Side-chain preferences of an antibody Fv against arsenate reductase

The most distinctive residue at this site is the very last one of the target, a bacterial arsenate reductase: a leucine that closes the chain just beyond a helix rich in acidic residues. The binder is an antibody Fv. Every structure here, and every gain, loss or tie, is a computational estimate rather than a measurement.

Target: MLKIYEYKNCSTCKKAIKFLDSSDLEYKAIPIVDQPPSKAEIKKMLSYLDGDIKKLFNTSGQVYREMGLKEQLPNMSSTEAIELLSEHGKLIKRPFLIGKDFGTVGFKEDRWSDLLL

Starting Fv: VH: QVQLVQSGAEVKKPGASVKVSCKAFGYDFKYHNIHWVRQAPGQGLEWVGWIRPLNSETNYAQKFQGRVTMTRDTSISTAYMELSRLRSDDTAVYYCARARGRLRGLDIWGQGTMVTVSS VL: DIQMTQSPSSVSASVGDRVTIACRASESISAYLNWYQQRPGKAPQLLIYAASSLESGVPSRFSGSGSGTDFTLTINSLQPEDFATYYCQQTKSDPLTFGGGTKLEIK

Predicted complex (target, then binder):
Amino acid sequence: MLKIYEYKNCSTCKKAIKFLDSSDLEYKAIPIVDQPPSKAEIKKMLSYLDGDIKKLFNTSGQVYREMGLKEQLPNMSSTEAIELLSEHGKLIKRPFLIGKDFGTVGFKEDRWSDLLL
Amino acid sequence: QVQLVQSGAEVKKPGASVKVSCKAFGYDFKYHNIHWVRQAPGQGLEWVGWIRPLNSETNYAQKFQGRVTMTRDTSISTAYMELSRLRSDDTAVYYCARARGRLRGLDIWGQGTMVTVSS
Amino acid sequence: DIQMTQSPSSVSASVGDRVTIACRASESISAYLNWYQQRPGKAPQLLIYAASSLESGVPSRFSGSGSGTDFTLTINSLQPEDFATYYCQQTKSDPLTFGGGTKLEIK
């Protein structure tokens, strides 16, 4: 089952949902703040992002800035980062698209077309 | 029933062109890429390229760049592959196949179109 | 380009046997590996996608395993209809590439 973790006030998420709705794909939309991805899903996503922990974070978000994560993140282990993200959906880069054996964060139409079509 | 039906066998002379059609049934044609794969007699499978029917984007194997053109007509759910400047080593069965993204493989194949380039 | 090396090129086996076919990629392809069966005179048919996922309608005696560069197709308890040629294929990057094939023949 294809899942998209998204946030209703995110224009990029709206574009991603429009893309999925225009295609003949079955998917489940999940509100990322209320039901963030599990630690297991975040760990899988990190592997799909070639271990780049920073890509998992909503670095333009207010919560990211208020927690001082720009300064803290370089010294944070991947285990610590995954734990933090699993507990704070506002910190997670969205849309967060995950399938059985692939995943991506953020919407890029070329990337999504290549993966899904 | 989901299926891909291809045009019939072709016999061509060297230097000519061939255009093979692939008509889709039983699914929404525009939302899944069509790949073309060929197989010379007694040989393995060779990828030619794909077309994305949604927007006509294509990608071809380097070996075929400049000689192959893939198109589609979404109003009749049909993809086309045209191969120009044919040579005897283009003799092969040409298959179209549907993909459902990079991880789902080529799940539906056409019956194949034999193209014979006789010298 | 990613090269796919398939071994053995042919194998003889009897109905009821267990057969293992190997496929190696020249670089990591994660799980972007598919297996196809081709009977003589017929188009290929998808058996396994994403290295280990069984395509709908494919018998459970077929299984796939592996990740990265080394992959295996296993056929348990061979049936008469399983005598065919098998191909692996990577889809990580274009150009998509196939292994050279493994012809499974009746002993």

Binder residues carry H: or L: for the heavy or light chain, and target residues have no prefix. Numbering is sequential along each chain.

At the start, H:N33 lies against that leucine, L117, and hydrogen bonds to its backbone. H:R52 bonds to the backbone of S113, H:R102 forms a salt bridge with D114, and H:Y31 covers S22 to D24. H:L103 rests against D101 and F102, with L:A50 also at D101 and L:S53 bonding to K100.

The first mutant, L:A31D, shows a decline in predicted affinity from the start. This CDR-L1 alanine has no steady target contact, yet with aspartate the complex cannot be placed reliably. Repulsion from nearby D101 is a plausible cause.

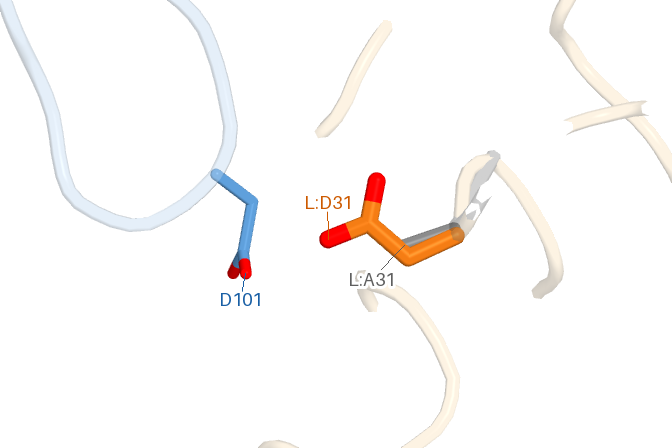
L:A31D near D101, laid onto the earlier pose, with the old side chain gray, the new one orange and target residues blue. Only one of the repeated predictions is pictured each time, with dashes for its possible hydrogen bonds; the text follows the consensus of the predictions, so the two can differ.

Modelled binding after L:S53T remains comparable. Serine and threonine both hydrogen bond to K100 from CDR-L2, so the added methyl seems to matter little. The start remains the running best.

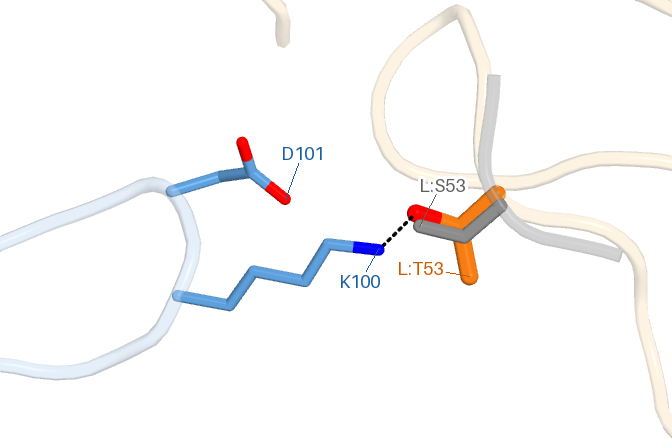
L:S53T with target K100 and D101.

For the H:N33Y mutant, binding is expected to deteriorate. The CDR-H1 asparagine fits against L117 and bonds to its backbone, while the tyrosine version has no dependable binding geometry. The ring may be too large to stand in for a small amide.

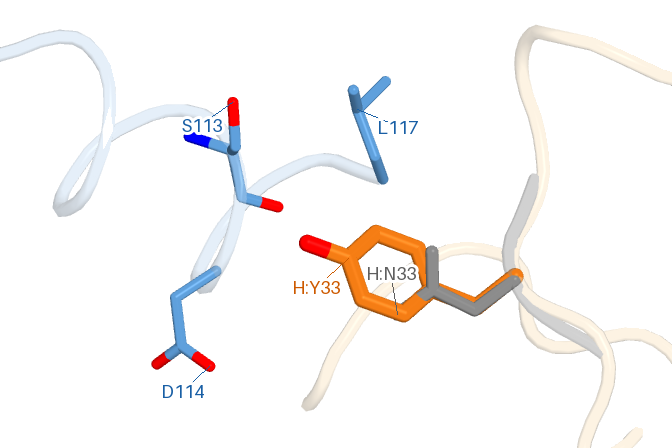
H:N33Y on the earlier pose, with target S113, D114 and L117.

If you make H:L103F, predicted binding goes up sharply. In CDR-H3, leucine touches D101 and F102, whereas phenylalanine lies against F102 and L115, a more hydrophobic pairing that probably suits the ring. Elsewhere, H:R52 gains contact with L117 and L:Y32 bonds to the D101 backbone. This mutant becomes the running best.

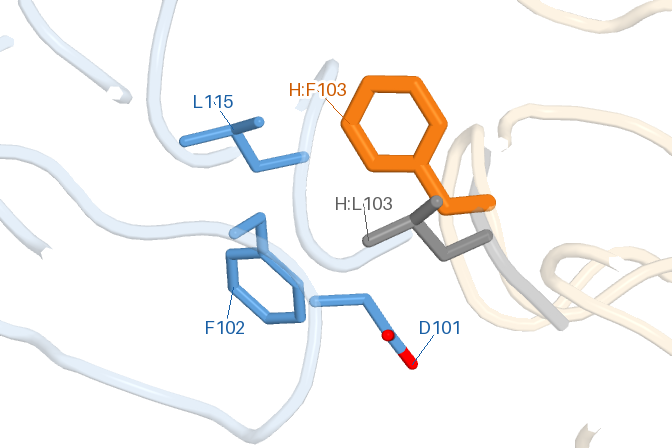
H:L103F with target D101, F102 and L115.

In the H:Y31F mutant, computed recognition of the target is about the same. The CDR-H1 tyrosine sits against S22 and L117, and phenylalanine against S22 and S23. The hydroxyl makes no hydrogen bond in this pose, which may be why it is dispensable. Tyrosine stays.

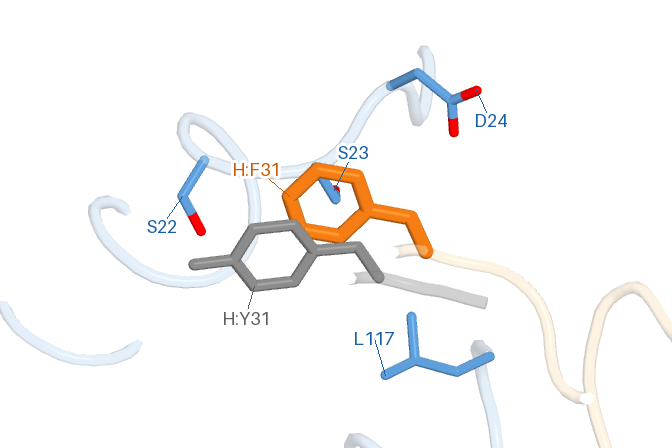
H:Y31F with target S22, S23, D24 and L117.

With H:L54H introduced, predicted affinity falls. The CDR-H2 leucine only grazes E109, S113 and L117. Histidine grazes just L117, and H:R52 loses its own packing there, so leucine may help by keeping its neighbour seated.

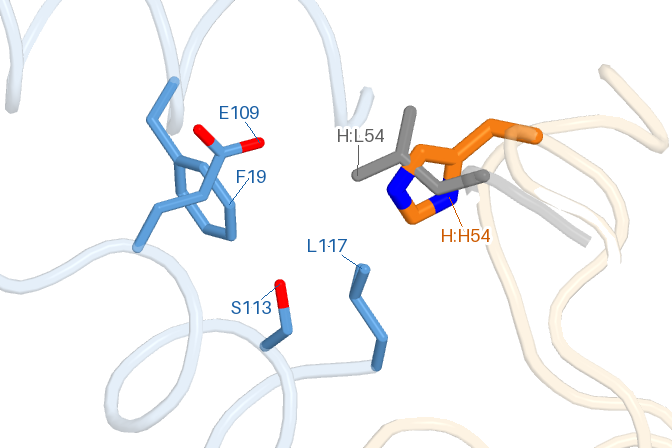
H:L54H with target F19, E109, S113 and L117.

The affinity prediction for H:G101R is a steep decline from the running best. This CDR-H3 glycine hydrogen bonds, backbone to backbone, with L116 and L117. With arginine, no trustworthy complex emerges. Such a close main-chain approach probably leaves no room for a long side chain.

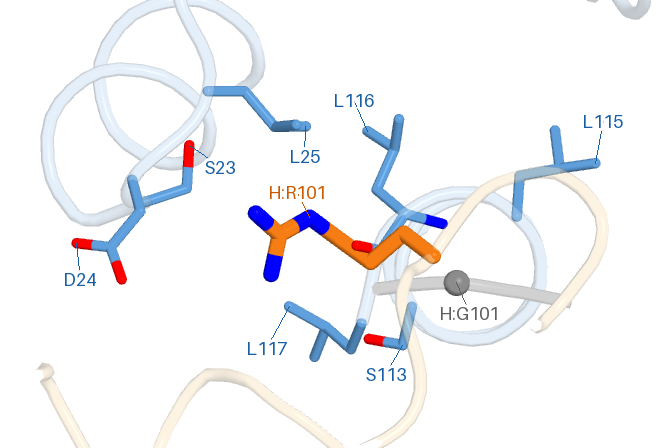
H:G101R on the earlier pose, with target S23 to L25, S113 and L115 to L117.

Computed binding after H:H32Y deteriorates badly. Histidine in CDR-H1 hydrogen bonds to D24, and the tyrosine mutant has no well-defined placement. Its longer side chain likely cannot put a polar group in the same spot.

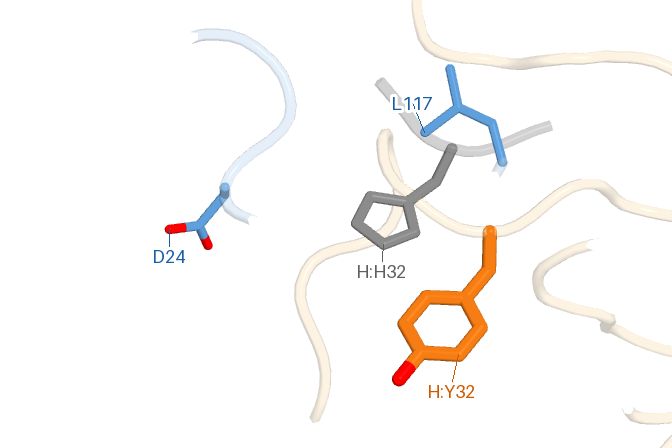
H:H32Y with target D24 and L117.

For the L:Y32I mutant, binding is predicted to weaken. The CDR-L1 tyrosine bonds to the D101 backbone, while isoleucine makes no lasting contact, and L:A50 comes off D101 too. New hydrogen bonds from H:N33 to the L117 backbone and from L:S52 to K100 apparently do not compensate.

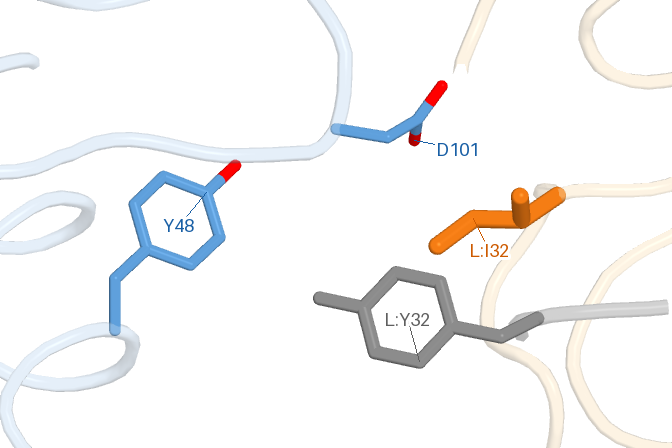
L:Y32I with target Y48 and D101.

Make H:H32E, and modelled binding goes down a long way. The bond to D24 disappears and the Fv adopts a different pose, with glutamate bonding to S77 and T79. An acid is probably unwelcome beside D24. Since neutral tyrosine also does badly, histidine's shape and hydrogen bonding seem to matter beyond charge.

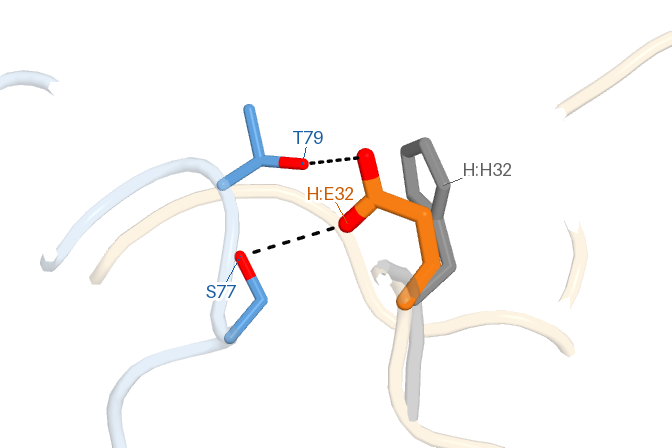
H:H32E with target S77 and T79, the old binder laid onto the new pose.

In the H:Y27H mutant, predicted recognition is better. Either residue merely brushes D24 from CDR-H1, so the local contacts do not explain it. The pose shifts, however: H:Y31 now meets F19 and bonds to E109, and H:H32 bonds to the S23 backbone. In exchange, H:R102 gives up its packing and salt bridge with D114, and H:F103 leaves L115. The benefit may come from this reseating. The edit joins H:L103F in the running best.

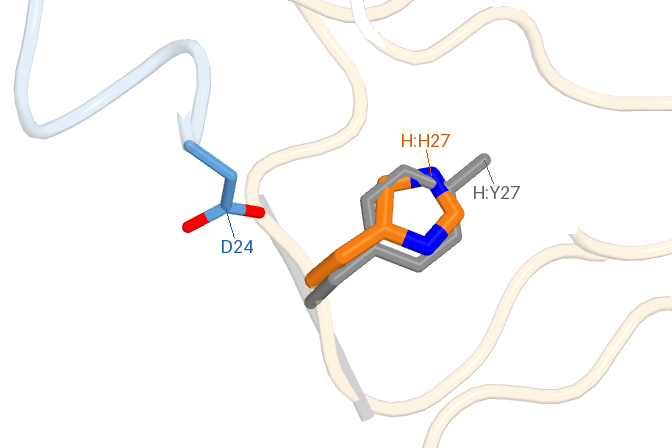
H:Y27H with target D24, the old binder laid onto the new pose.

With H:R52L introduced, computed affinity falls steeply. By now this CDR-H2 arginine bonds to the S113 backbone, lies along S113 and L117, and forms a salt bridge with D114. Leucine can supply neither the charge nor the hydrogen bond, which likely explains why its complex is left uncertain.

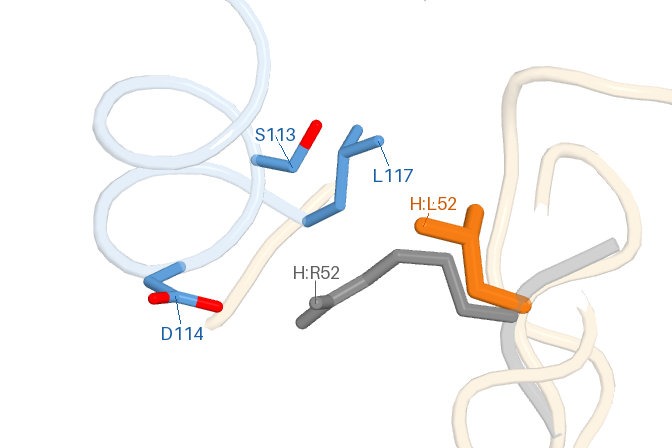
H:R52L on the earlier pose, with target S113, D114 and L117.

The affinity prediction for H:E57K is an improvement over the running best. Glutamate in CDR-H2 puts a negative charge close to D114, and lysine turns that likely repulsion into a salt bridge. H:R102 also gains contact with L117. The edit is carried forward.

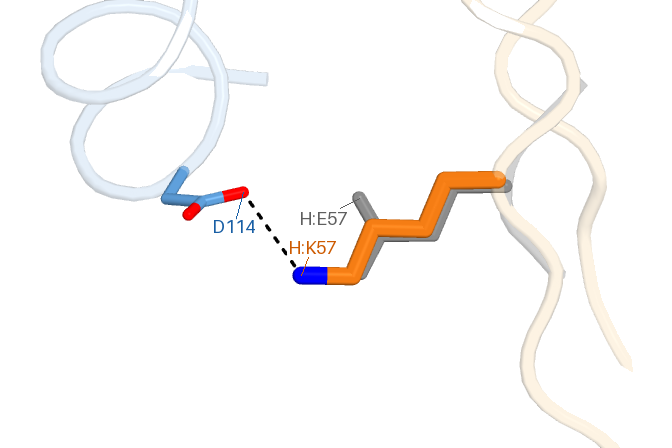
H:E57K with target D114.

Predicted binding after H:R52Y deteriorates severely. Arginine here bonds to the backbones of S113 and L117 while pairing with D114, and tyrosine gives no reliable arrangement. As with leucine, bulk seems no substitute for a positive, hydrogen-donating group, even with H:K57 now serving D114.

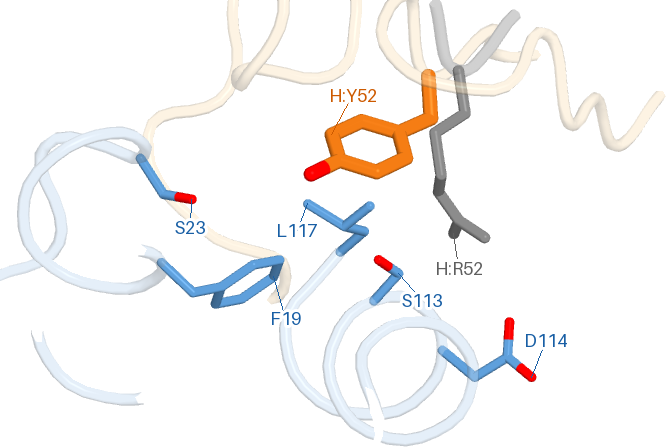
H:R52Y with target F19, S23, S113, D114 and L117.

For the L:K92L mutant, binding is expected to persist essentially unchanged. Neither side chain holds a contact with the target from this CDR-L3 position, which fits the indifference to charge. Lysine is retained.

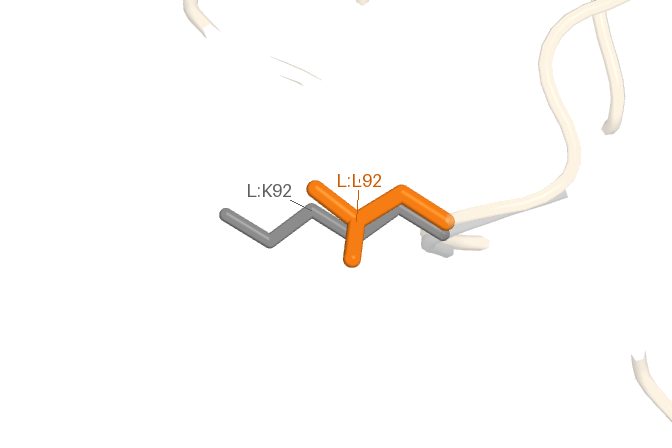
L:K92L, with no target residue close enough to draw.

If you make H:K57R, modelled binding stays put. Arginine keeps the salt bridge with D114, and H:R102 loses its packing against L116 at no evident cost. Positive charge appears to count for more than which basic residue provides it. The running best keeps lysine.

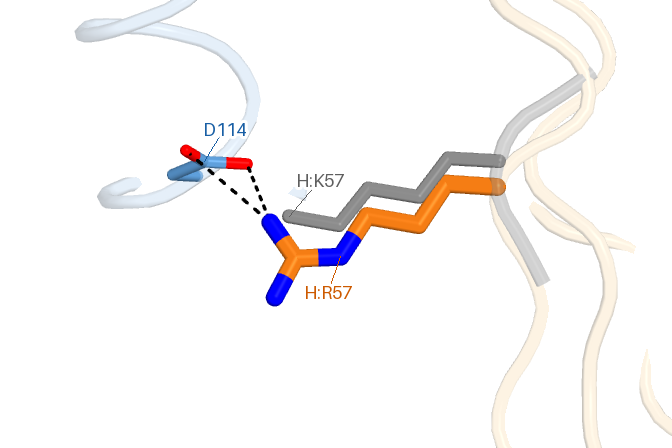
H:K57R with target D114.

The best design of the series is H:Y27H/H:E57K/H:L103F, predicted to bind far better than the start.

Final Fv: VH: QVQLVQSGAEVKKPGASVKVSCKAFGHDFKYHNIHWVRQAPGQGLEWVGWIRPLNSKTNYAQKFQGRVTMTRDTSISTAYMELSRLRSDDTAVYYCARARGRFRGLDIWGQGTMVTVSS VL: DIQMTQSPSSVSASVGDRVTIACRASESISAYLNWYQQRPGKAPQLLIYAASSLESGVPSRFSGSGSGTDFTLTINSLQPEDFATYYCQQTKSDPLTFGGGTKLEIK

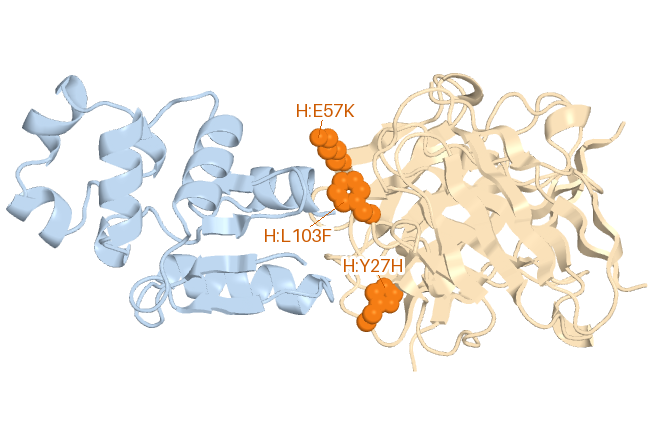
The final complex, with the target pale blue, the binder pale orange and the side chains that differ from the start as orange spheres.

For this target, the predictions favor a binder that meets the acidic residues with positive charge and hydrogen bonds to the backbone at the chain's end. H:R52 does both, at D114, S113 and L117, and lysine or arginine at H:57 adds to the pairing with D114. H:N33 and H:R102 sit against L117, and H:R102 also makes a main-chain bond with L116. D24 is held by H:H32, H:R98 and H:R100.

Around that core, they favor aromatic rings at H:31, beside F19, S22 and S23, and at L:32, where tyrosine bonds to D101. Leucine is preferred to histidine at H:54, next to E109. Phenylalanine at H:103 brings the largest predicted gain, although it is not among the steady contacts of the final model, and histidine at H:27 seems to help indirectly. There is some latitude at L:53 and L:92.

The predictions argue against acids at H:57, H:32 or L:31, each near a target aspartate, and against bulky replacements for H:G101, H:H32 or H:N33. They also strongly disfavor trading H:R52 for leucine or tyrosine.